Substitutions in an antibody Fv directed at an LmrA/YxaF-like domain

The target is a Shimia abyssi protein that contains a C-terminal domain of the kind found in LmrA/YxaF-like transcriptional regulators. The sequence used may represent just one domain.

Target sequence: MVLDHVDRWFEQNIFAVLEGGNPALAIETMFASVTEYFQSGGRICLVGIFALDATRDHFSDQIAGYFDRWLDSLATCLVCQGFSENCAQIISTQVVAMIQGAIILARATGDAGHFFGAVTQAGKRLCRRSE

The binder is an antibody Fv, made of heavy and light variable domains.

Starting design: VH: QVQLQQSGAELVKPGASVKLSCKASGYDIIDNSIYWVKQRPGQGLEWIGEINPYKDKTNFNEKFKSKATLTVDKSSSTAYMQLSSLTSEDSAVYYCTRGLYFDYWGQGTLVTVSA VL: DIQMTQSPASLSVSVGETVTITCRASENIGYSLAWYQQKQGKSPQLLVYAASKLADGVPSRFSGSGSGTQYSLKINSLQSEDFGSYYCQHYRSRTRTFGGGTKLEIK

Modelled complex:
């Protein structure tokens, strides 16, 4: 069932990493997990599903729940690393949006460079200590 | 140097309202939510609610949703909590604090509701 | 609607002893747990965040542990300034819930 696959992916690659792992390394580990999934031929299909408007209507509450939890858990990790609460929330939105957008660009153009370029730059900025 | 300075003790009558203040210094108040916590004499801590000064949004413990009103004056870096329709159950020390986990606390404001 | 069950409610101990306080969440809160110390007549102060990280200035004799639903605060070689009340608190969701507290008294 598609929803069971999506649920398992989020639990294994996003939530277990951000909520249950070492908070100091959680964000780096999340980027590694998303990159590995992309390289194995996988796609985070939630955005691709949204490109088909009819499918969006059927899953909207569950999809919103996954993204809300992703944003919250990422912001929690950033606050633990020294970001202010407001800054952490803004950065979390930017990071999640960037991952989704990079996958869309890579699929649409056939150029994986869009994904790797975006994720690599985000990782370099976020894996430095907060100033 | 982060400090949360709270207003002084209040002695009020049942049915009245009181407005407590919490002045933030040493950081930009827009950077973190302000949270309010209640502690009755000899008892534990109870979360009342939060105000996010960037989003202008509040979030309450359901128990206090009709009791407390939270506001912020960004120009004076001061958060406020108004407690309405006071009863003896509202007699407590009220703390302001900040952040996702509460890293800095005000000194507390004693509110005594007495006939 | 996450409940925090803290035990014991009170504990009478001597300086130099090792103390463990426990906290149980009604559902998984991961590492989103903090511990606070409140000395008599004072505001609470943050001791531990993210279940196991010590706040700045907290002595190394304090340690936090746990994940999921079970958490502990340990105080090794208890000092006279460590007496007071201790609270756990979750920050997993948009709500915040404190444990009932543990009063640590001199024996």
């Amino acid at each position: 069932m598609v929803l069971d696959h999506v649920d398992r992916w989020f639990e294994q690659n996003i939530f277990a990493v951000l909520e249950g792992g070492n908070p100091a390394l959680a964000i780096e580990t999340m980027f590694a997990s998303v990159t590995e999934y992309f390289q194995s031929g996988g796609r985070i299909c939630l955005v691709g599903i949204f490109a088909l408007d009819a499918t969006r209507d059927h899953f909207s509450d569950q999809i919103a729940g996954y993204f809300d939890r992703w944003l919250d858990s990422l912001a929690t990790c950033l606050v633990c690393q020294g970001f202010s609460e407001n800054c952490a929330q803004i950065i979390s939105t930017q990071v999640v949006a960037m991952i989704q957008g990079a996958i869309i660009l890579a699929r649409a153009t056939g150029d994986a460079g869009h994904f790797f370029g975006a994720v690599t730059q985000a990782g370099k900025r976020l894996c430095r200590r907060s100033e | 140097q982060v400090q949360l300075q709270q207003s002084g003790a209040e002695l009020v009558k049942p049915g009245a309202s009181v407005k407590l203040s919490c002045k933030a210094s040493g950081y930009d108040i827009i950077d973190n939510s302000i949270y309010w916590v209640k502690q009755r004499p000899g008892q534990g801590l109870e979360w009342i609610g939060e105000i996010n000064p960037y989003k202008d949004k509040t979030n309450f413990n359901e128990k206090f949703k009709s009791k407390a009103t939270l506001t912020v004056d960004k120009s004076s870096s001061t958060a406020y909590m108004q407690l309405s329709s006071l009863t003896s159950e509202d007699s407590a020390v009220y703390y302001c604090t900040r952040g996702l986990y509460f890293d800095y606390w005000g000194q507390g404001t004693l509110v005594t509701v007495s006939a | 609607d996450i409940q925090m069950t803290q035990s014991p409610a009170s504990l009478s101990v001597s300086v130099g002893e090792t103390v463990t306080i426990t906290c149980r969440a009604s559902e998984n809160i991961g590492y989103s747990l903090a511990w606070y110390q409140q000395k008599q007549g004072k505001s609470p102060q943050l001791l531990v965040y993210a279940a196991s990280k010590l706040a700045d200035g907290v002595p190394s004799r304090f340690s936090g542990s746990g994940s999921g639903t079970q958490y502990s605060l340990k105080i090794n070689s208890l000092q006279s300034e460590d007496f007071g009340s201790y609270y756990c608190q979750h920050y997993r969701s948009r709500t915040r819930t404190f444990g009932g507290g543990t009063k640590l008294e001199i024996k």

The site spans helices and adjoining loops in two stretches of the target, around Glu19 and from Arg69 to Ile90. At the start, the heavy chain meets Thr76, Val79 and the region around Glu85, while the light chain lies against Glu19 to Gly21. Binder residues carry the prefix H: or L:, target residues have no prefix, and numbering is sequential along each chain. All structures and binding effects described here are computed, and none is measured.

1. H:N32D, in CDR-H1, is predicted to improve binding over the starting design. H:Asn32 hydrogen-bonds to the backbone of Glu85, and the similarly sized aspartate keeps that bond, while L:Arg92 gains packing against Glu19. A carboxylate may be the better acceptor for a backbone NH, but it also brings a negative charge close to Glu85, so the contacts do not fully explain the gain. This mutant becomes the running best.

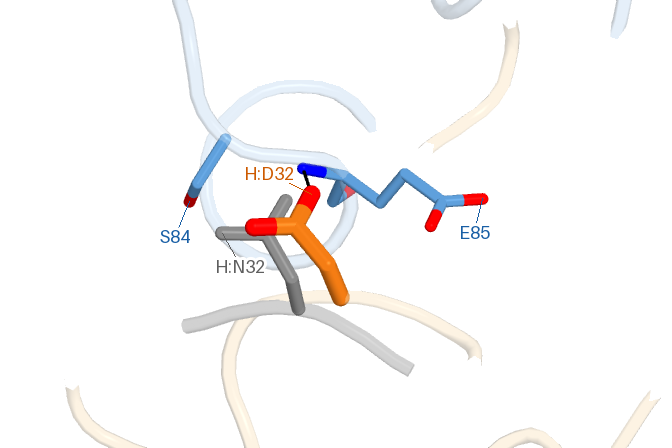
H:N32D beside Ser84 and Glu85, with the old side chain in gray, the new one in orange and target residues in blue. These views use one predicted model apiece and draw its polar contacts as dashes; the text follows the consensus of the predictions, so the two can differ.

2. H:D32R together with L:G30L is predicted to impair binding severely. In the running best, H:Asp32 bonds to the Glu85 backbone and L:Gly30, in CDR-L1, only grazes Glu19 and Gly20. The mutant cannot be placed reliably on the target, so there are no new contacts to interpret. Both substitutions add bulk, but their effects cannot be separated, and neither is kept.

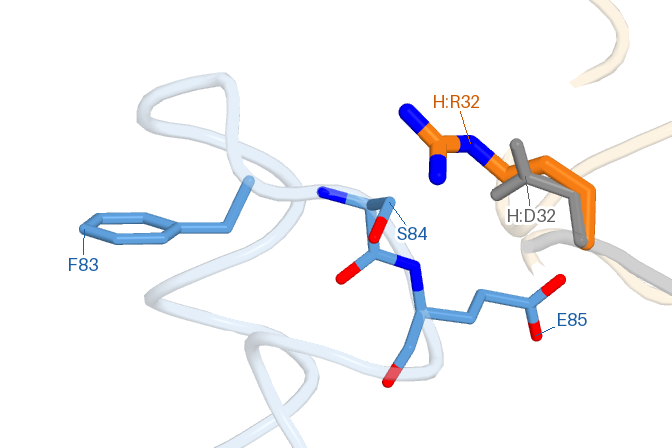
H:D32R near Phe83, Ser84 and Glu85, with the mutant superimposed on the earlier design's pose.

3. With H:Y101L, in CDR-H3, predicted affinity rises. The tyrosine packs against Val79 and Cys80 and hydrogen-bonds to the Val79 backbone; leucine gives up the bond but keeps the packing. Elsewhere, H:Ser33 gains a hydrogen bond to Glu85 and H:Asn52 one to Gln89, although some packing is lost, including that of H:Leu100 on Val79. A smaller aliphatic side chain may suit this nonpolar patch and let neighboring loops settle differently. The substitution joins the running best.

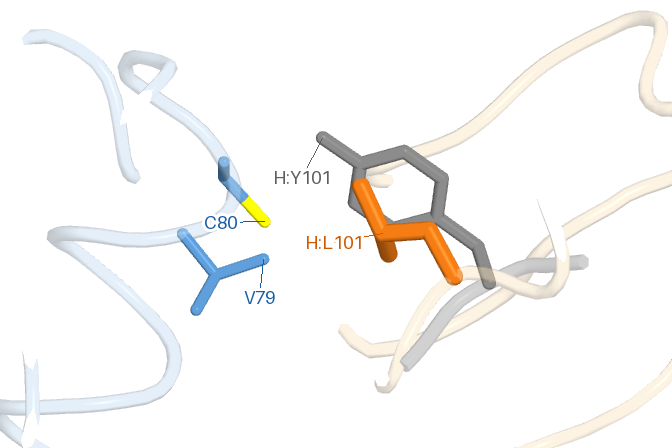
H:Y101L with Val79 and Cys80.

4. H:I30T is predicted to be tolerated, with no clear gain. Isoleucine and threonine both make only glancing contact with Asn86, so the polarity of this peripheral CDR-H1 position probably matters little. The running best is unchanged.

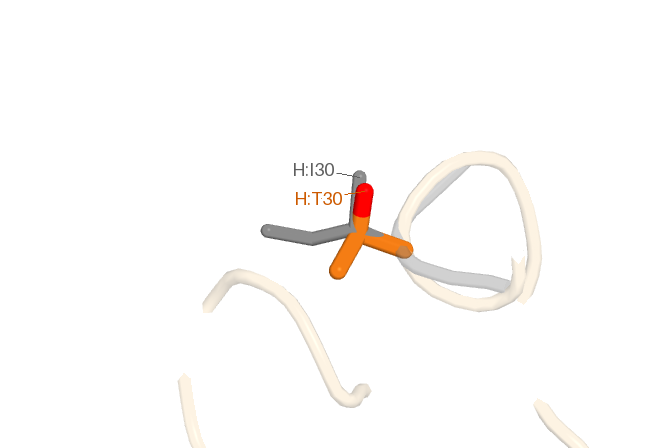
H:I30T, with no target residue near enough to be drawn.

5. Combining H:L101I with L:Y49M is expected to hurt. Where leucine covers Val79 and Cys80, isoleucine scarcely reaches Cys80, perhaps because it branches closer to the backbone. Methionine at framework position L:49 packs against Cys80, as the tyrosine does. Hydrogen bonds to Asn86 and the Cys80 backbone appear elsewhere, but those from H:Tyr35 and H:Leu100 to Glu85 and from H:Asn52 to Gln89 disappear. Either substitution could be responsible, and both are dropped.

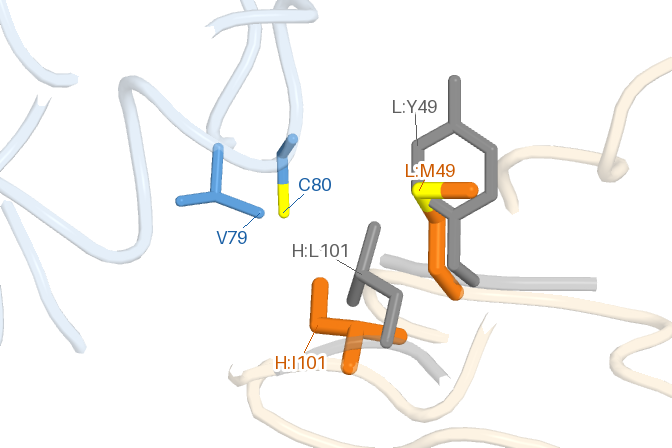
H:L101I and L:Y49M with Val79 and Cys80.

6. Predicted affinity holds about level with H:N52H, in CDR-H2. Histidine loses the asparagine's hydrogen bond to Gln89 and merely brushes Glu85. H:Tyr35 also loses its bond to Glu85, while H:Leu100 regains packing on Val79. The bond to Gln89 therefore seems dispensable, or at least easily offset. The running best keeps asparagine.

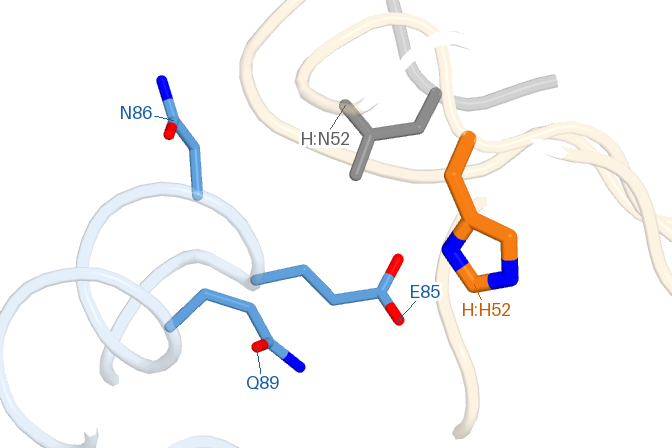
H:N52H near Glu85, Asn86 and Gln89.

7. L:Y49R is predicted to be damaging. The tyrosine's packing against Cys80 gives way to a hydrogen bond from arginine to the Cys80 backbone. H:Leu100 picks up Val79, but H:Asn52 loses its bond to Gln89. A flexible, charged side chain is probably a poor substitute for an aromatic ring beside the largely nonpolar cysteine, even when it finds a polar partner. Tyrosine stays.

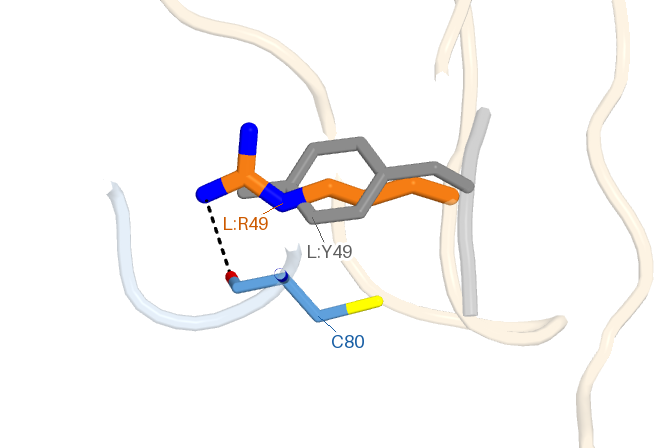
L:Y49R beside Cys80.

8. L:I29T, in CDR-L1, is expected neither to help nor to hurt appreciably. Both side chains sit at the edge of contact with Glu19. L:Ser93 gains a hydrogen bond to that glutamate, but an added bond on an exposed surface competes with water and may be worth little. The substitution is not carried forward.

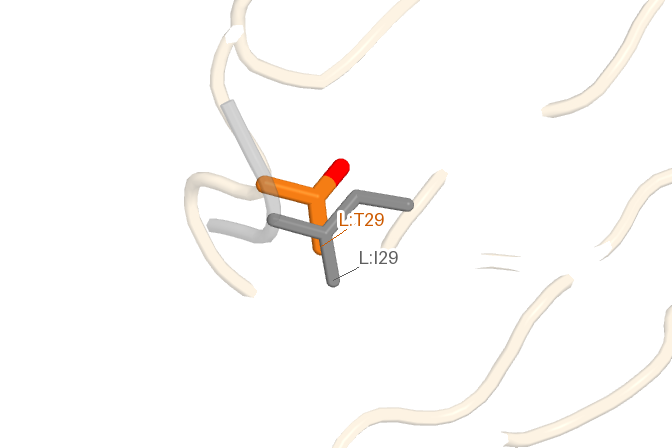
L:I29T, with no target residue within drawing range.

9. H:Y54E, in CDR-H2, leaves predicted binding much as it is. The tyrosine packs against Asn86 and Ile90, whereas glutamate makes only marginal contact with Asn86. Other contacts shift: H:Asp31 gains packing on Ser84, H:Leu100 gains it on Val79 and Glu85, H:Asp32 loses it on Glu85, and H:Glu50 no longer lies close to the like charge of Glu85. These shifts may balance the loss of the ring. The running best stands.

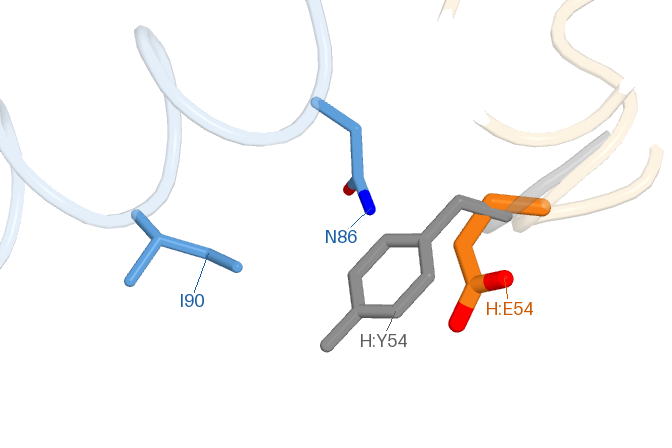
H:Y54E near Asn86 and Ile90.

10. The pair H:N52Q and L:Y31F is predicted to be advantageous. H:Gln52 loses the bond to Gln89 and makes no stable contact of its own. In CDR-L1, phenylalanine keeps the backbone-to-backbone hydrogen bond with Glu19, but its ring packs differently. Tyrosine lies along the loop from Gly20 to Pro23, whereas phenylalanine sits against Glu19, Pro23, Thr76, Cys77 and Cys80, bridging the two stretches of the site. Without a hydroxyl, the ring may be easier to bury there.

Meanwhile, H:Asp31 and H:Asp32 gain packing on Ser84, H:Tyr54 replaces H:Tyr35 as a hydrogen-bond partner of Glu85, and H:Glu50 is no longer close to that charge. The new ring packing is a plausible source of the gain, but neither substitution is tested alone. Both enter the running best.

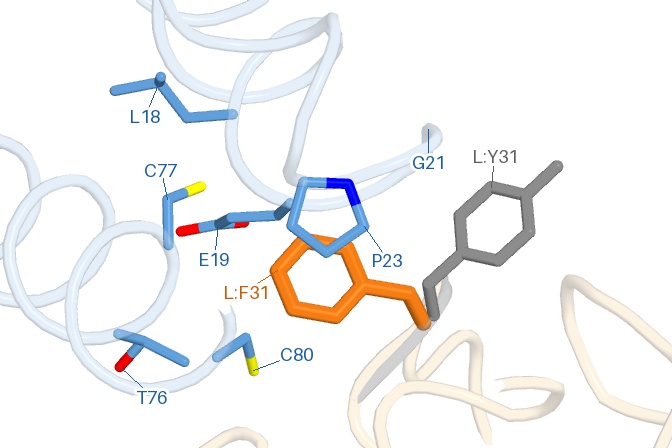
L:Y31F among Leu18, Glu19, Gly21, Pro23, Thr76, Cys77 and Cys80.

11. With L:F31V and L:A50F together, predicted affinity falls sharply. Valine keeps the backbone bond with Glu19 but packs only against Gly20. In CDR-L2, L:Phe50 extends the alanine's contact with Pro23 to Thr76 and Cys80, yet Cys77 is left uncovered and both H:Leu100 and H:Leu101 lose their packing on Val79. A ring supplied from another loop apparently cannot replace L:Phe31, and it may itself displace CDR-H3. Neither substitution is retained.

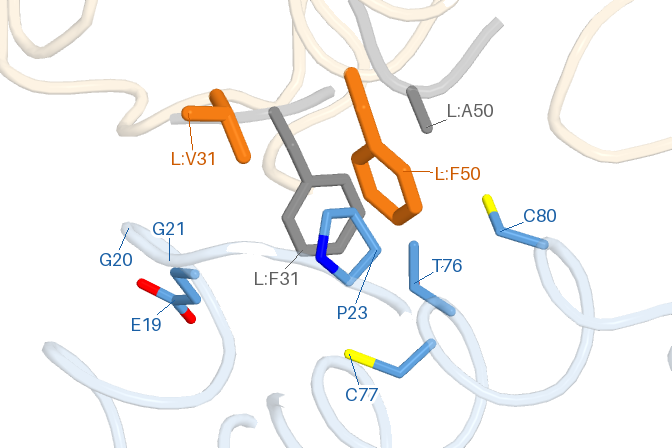
L:F31V and L:A50F with Glu19, Gly20, Gly21, Pro23, Thr76, Cys77 and Cys80.

12. H:L100V with L:Y49E is predicted to impair binding. The shorter valine retains Val79 and the backbone hydrogen bond to Glu85 but no longer reaches Thr76. Glutamate at L:49 all but loses the tyrosine's contact with Cys80. L:Phe31 also comes away from Thr76, while H:Asp31 gains a bond to Asn86. Both substitutions thin the packing on the same helix, so either may contribute. The running best is unchanged.

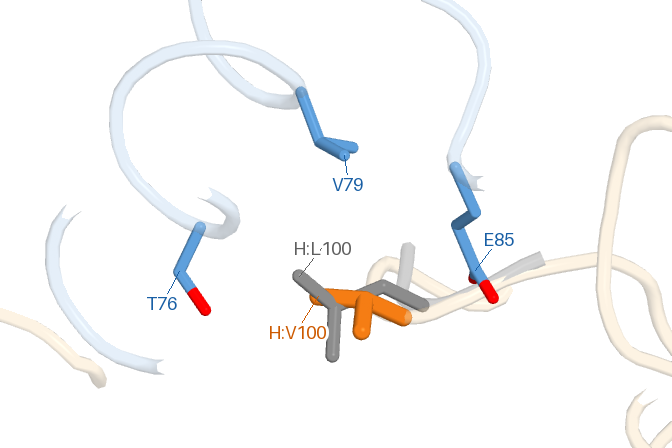
H:L100V with Thr76, Val79 and Glu85.

13. L:R92Y, in CDR-L3, is predicted to be roughly neutral. Arginine forms a salt bridge with Glu19 but lies near the positive charge of Arg69. Tyrosine hydrogen-bonds to both and packs against Glu19. Giving up an attraction and a repulsion in exchange for neutral contacts seems to be an even trade, and arginine remains.

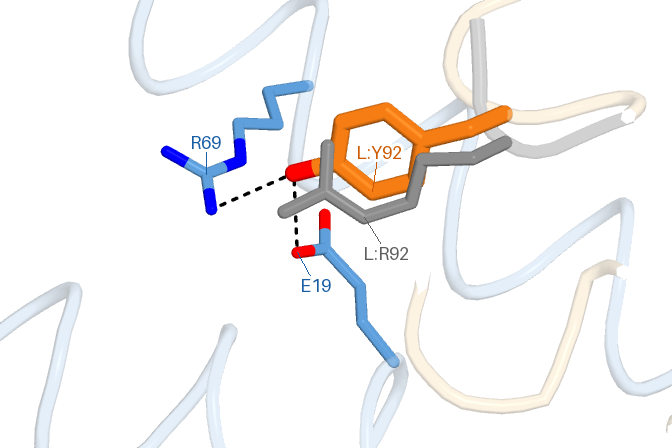
L:R92Y with Glu19 and Arg69.

14. L:G30L plus L:S32P is expected to hurt. Leucine turns the glycine's faint contact with Glu19 and Gly20 into packing, and proline packs against Glu19 where serine only skims Thr76. H:Asp32 loses its contact with Ser84. The added packing does not explain the decline. One possibility is that removing a glycine and adding a proline on either side of L:Phe31 strains the loop. Both substitutions are discarded.

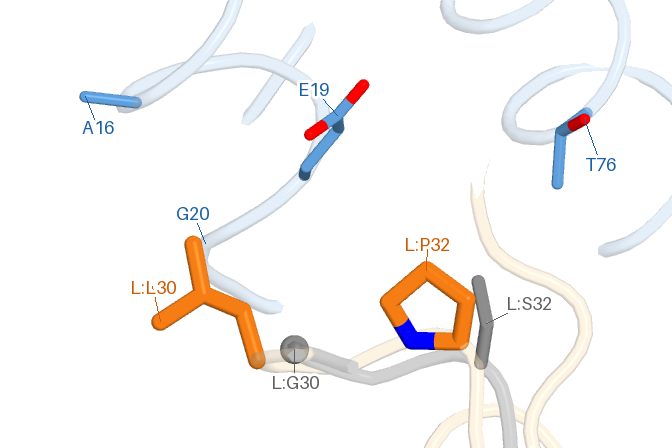
L:G30L and L:S32P with Ala16, Glu19, Gly20 and Thr76.

15. H:D32R, now on its own, is predicted to be damaging. Arginine still packs against Ser84 and removes the like-charge pairing with Glu85, but it forms no salt bridge and loses the hydrogen bond to the Glu85 backbone. Asparagine and aspartate both make that bond, suggesting that a short acceptor matters more here than opposite charge. The decline is smaller than in mutant 2, which also carries L:G30L and starts from an earlier design. Aspartate stays.

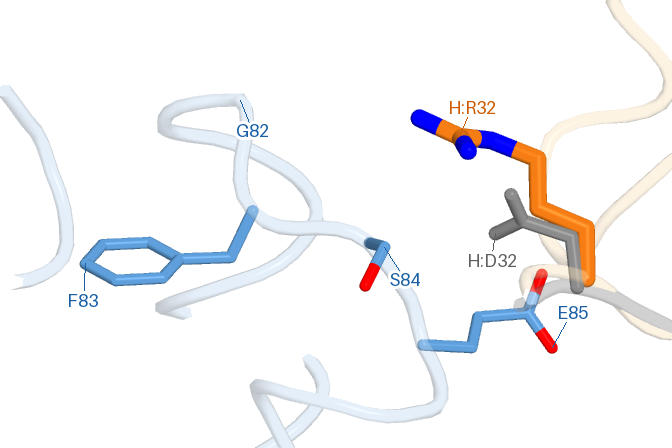
H:D32R with Gly82, Phe83, Ser84 and Glu85.

16. Predicted affinity changes little with H:K55L, in CDR-H2. Lysine and leucine both pack against Gln89, so this contact probably needs only a hydrocarbon surface. H:Glu50 again lies near Glu85, without an evident net penalty. The substitution is not adopted.

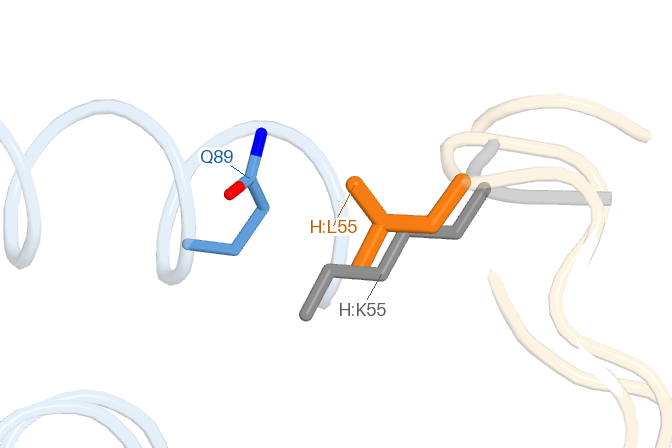
H:K55L beside Gln89.

The best design overall is mutant 10, which carries H:N32D, H:N52Q, H:Y101L and L:Y31F. It is predicted to bind far better than the starting design, and its modelled interface is of moderate confidence.

Final design: VH: QVQLQQSGAELVKPGASVKLSCKASGYDIIDDSIYWVKQRPGQGLEWIGEIQPYKDKTNFNEKFKSKATLTVDKSSSTAYMQLSSLTSEDSAVYYCTRGLLFDYWGQGTLVTVSA VL: DIQMTQSPASLSVSVGETVTITCRASENIGFSLAWYQQKQGKSPQLLVYAASKLADGVPSRFSGSGSGTQYSLKINSLQSEDFGSYYCQHYRSRTRTFGGGTKLEIK

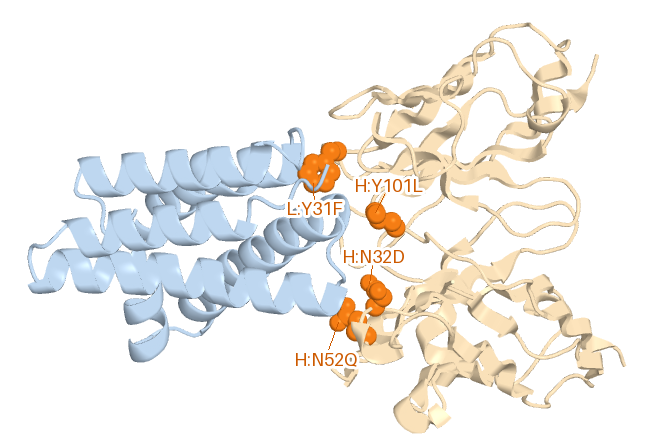
The whole final complex, with the target in pale blue, the binder in pale orange and side chains that differ from the start as orange spheres.

For this target, the predictions favor well-fitted nonpolar packing on the helix from Thr76 to Cys80, flanked by hydrogen bonds at Glu19 and Glu85. The packing comes from phenylalanine at L:31, which reaches from Pro23 to Cys77 and Cys80, leucines at H:100 and H:101, and tyrosine at L:49. The evidence is most direct for H:101 and L:49, which are tested singly. Around Glu85, the favored arrangement combines backbone bonds from H:Asp31, H:Ser33 and H:Leu100 with a short acceptor at H:32, preferably aspartate despite the nearby negative charge. Glu19 takes a backbone bond from L:31 and accepts either arginine or tyrosine at L:92. Positions H:30, H:52, H:54, H:55 and L:29 appear tolerant of the single substitutions tried.

The predictions disfavor arginine at H:32 or L:49. With less certainty, because these substitutions come in pairs, they also argue against beta-branched replacements at H:100, H:101 or L:31, methionine or glutamate at L:49, a large ring at L:50, and leucine at L:30 or proline at L:32.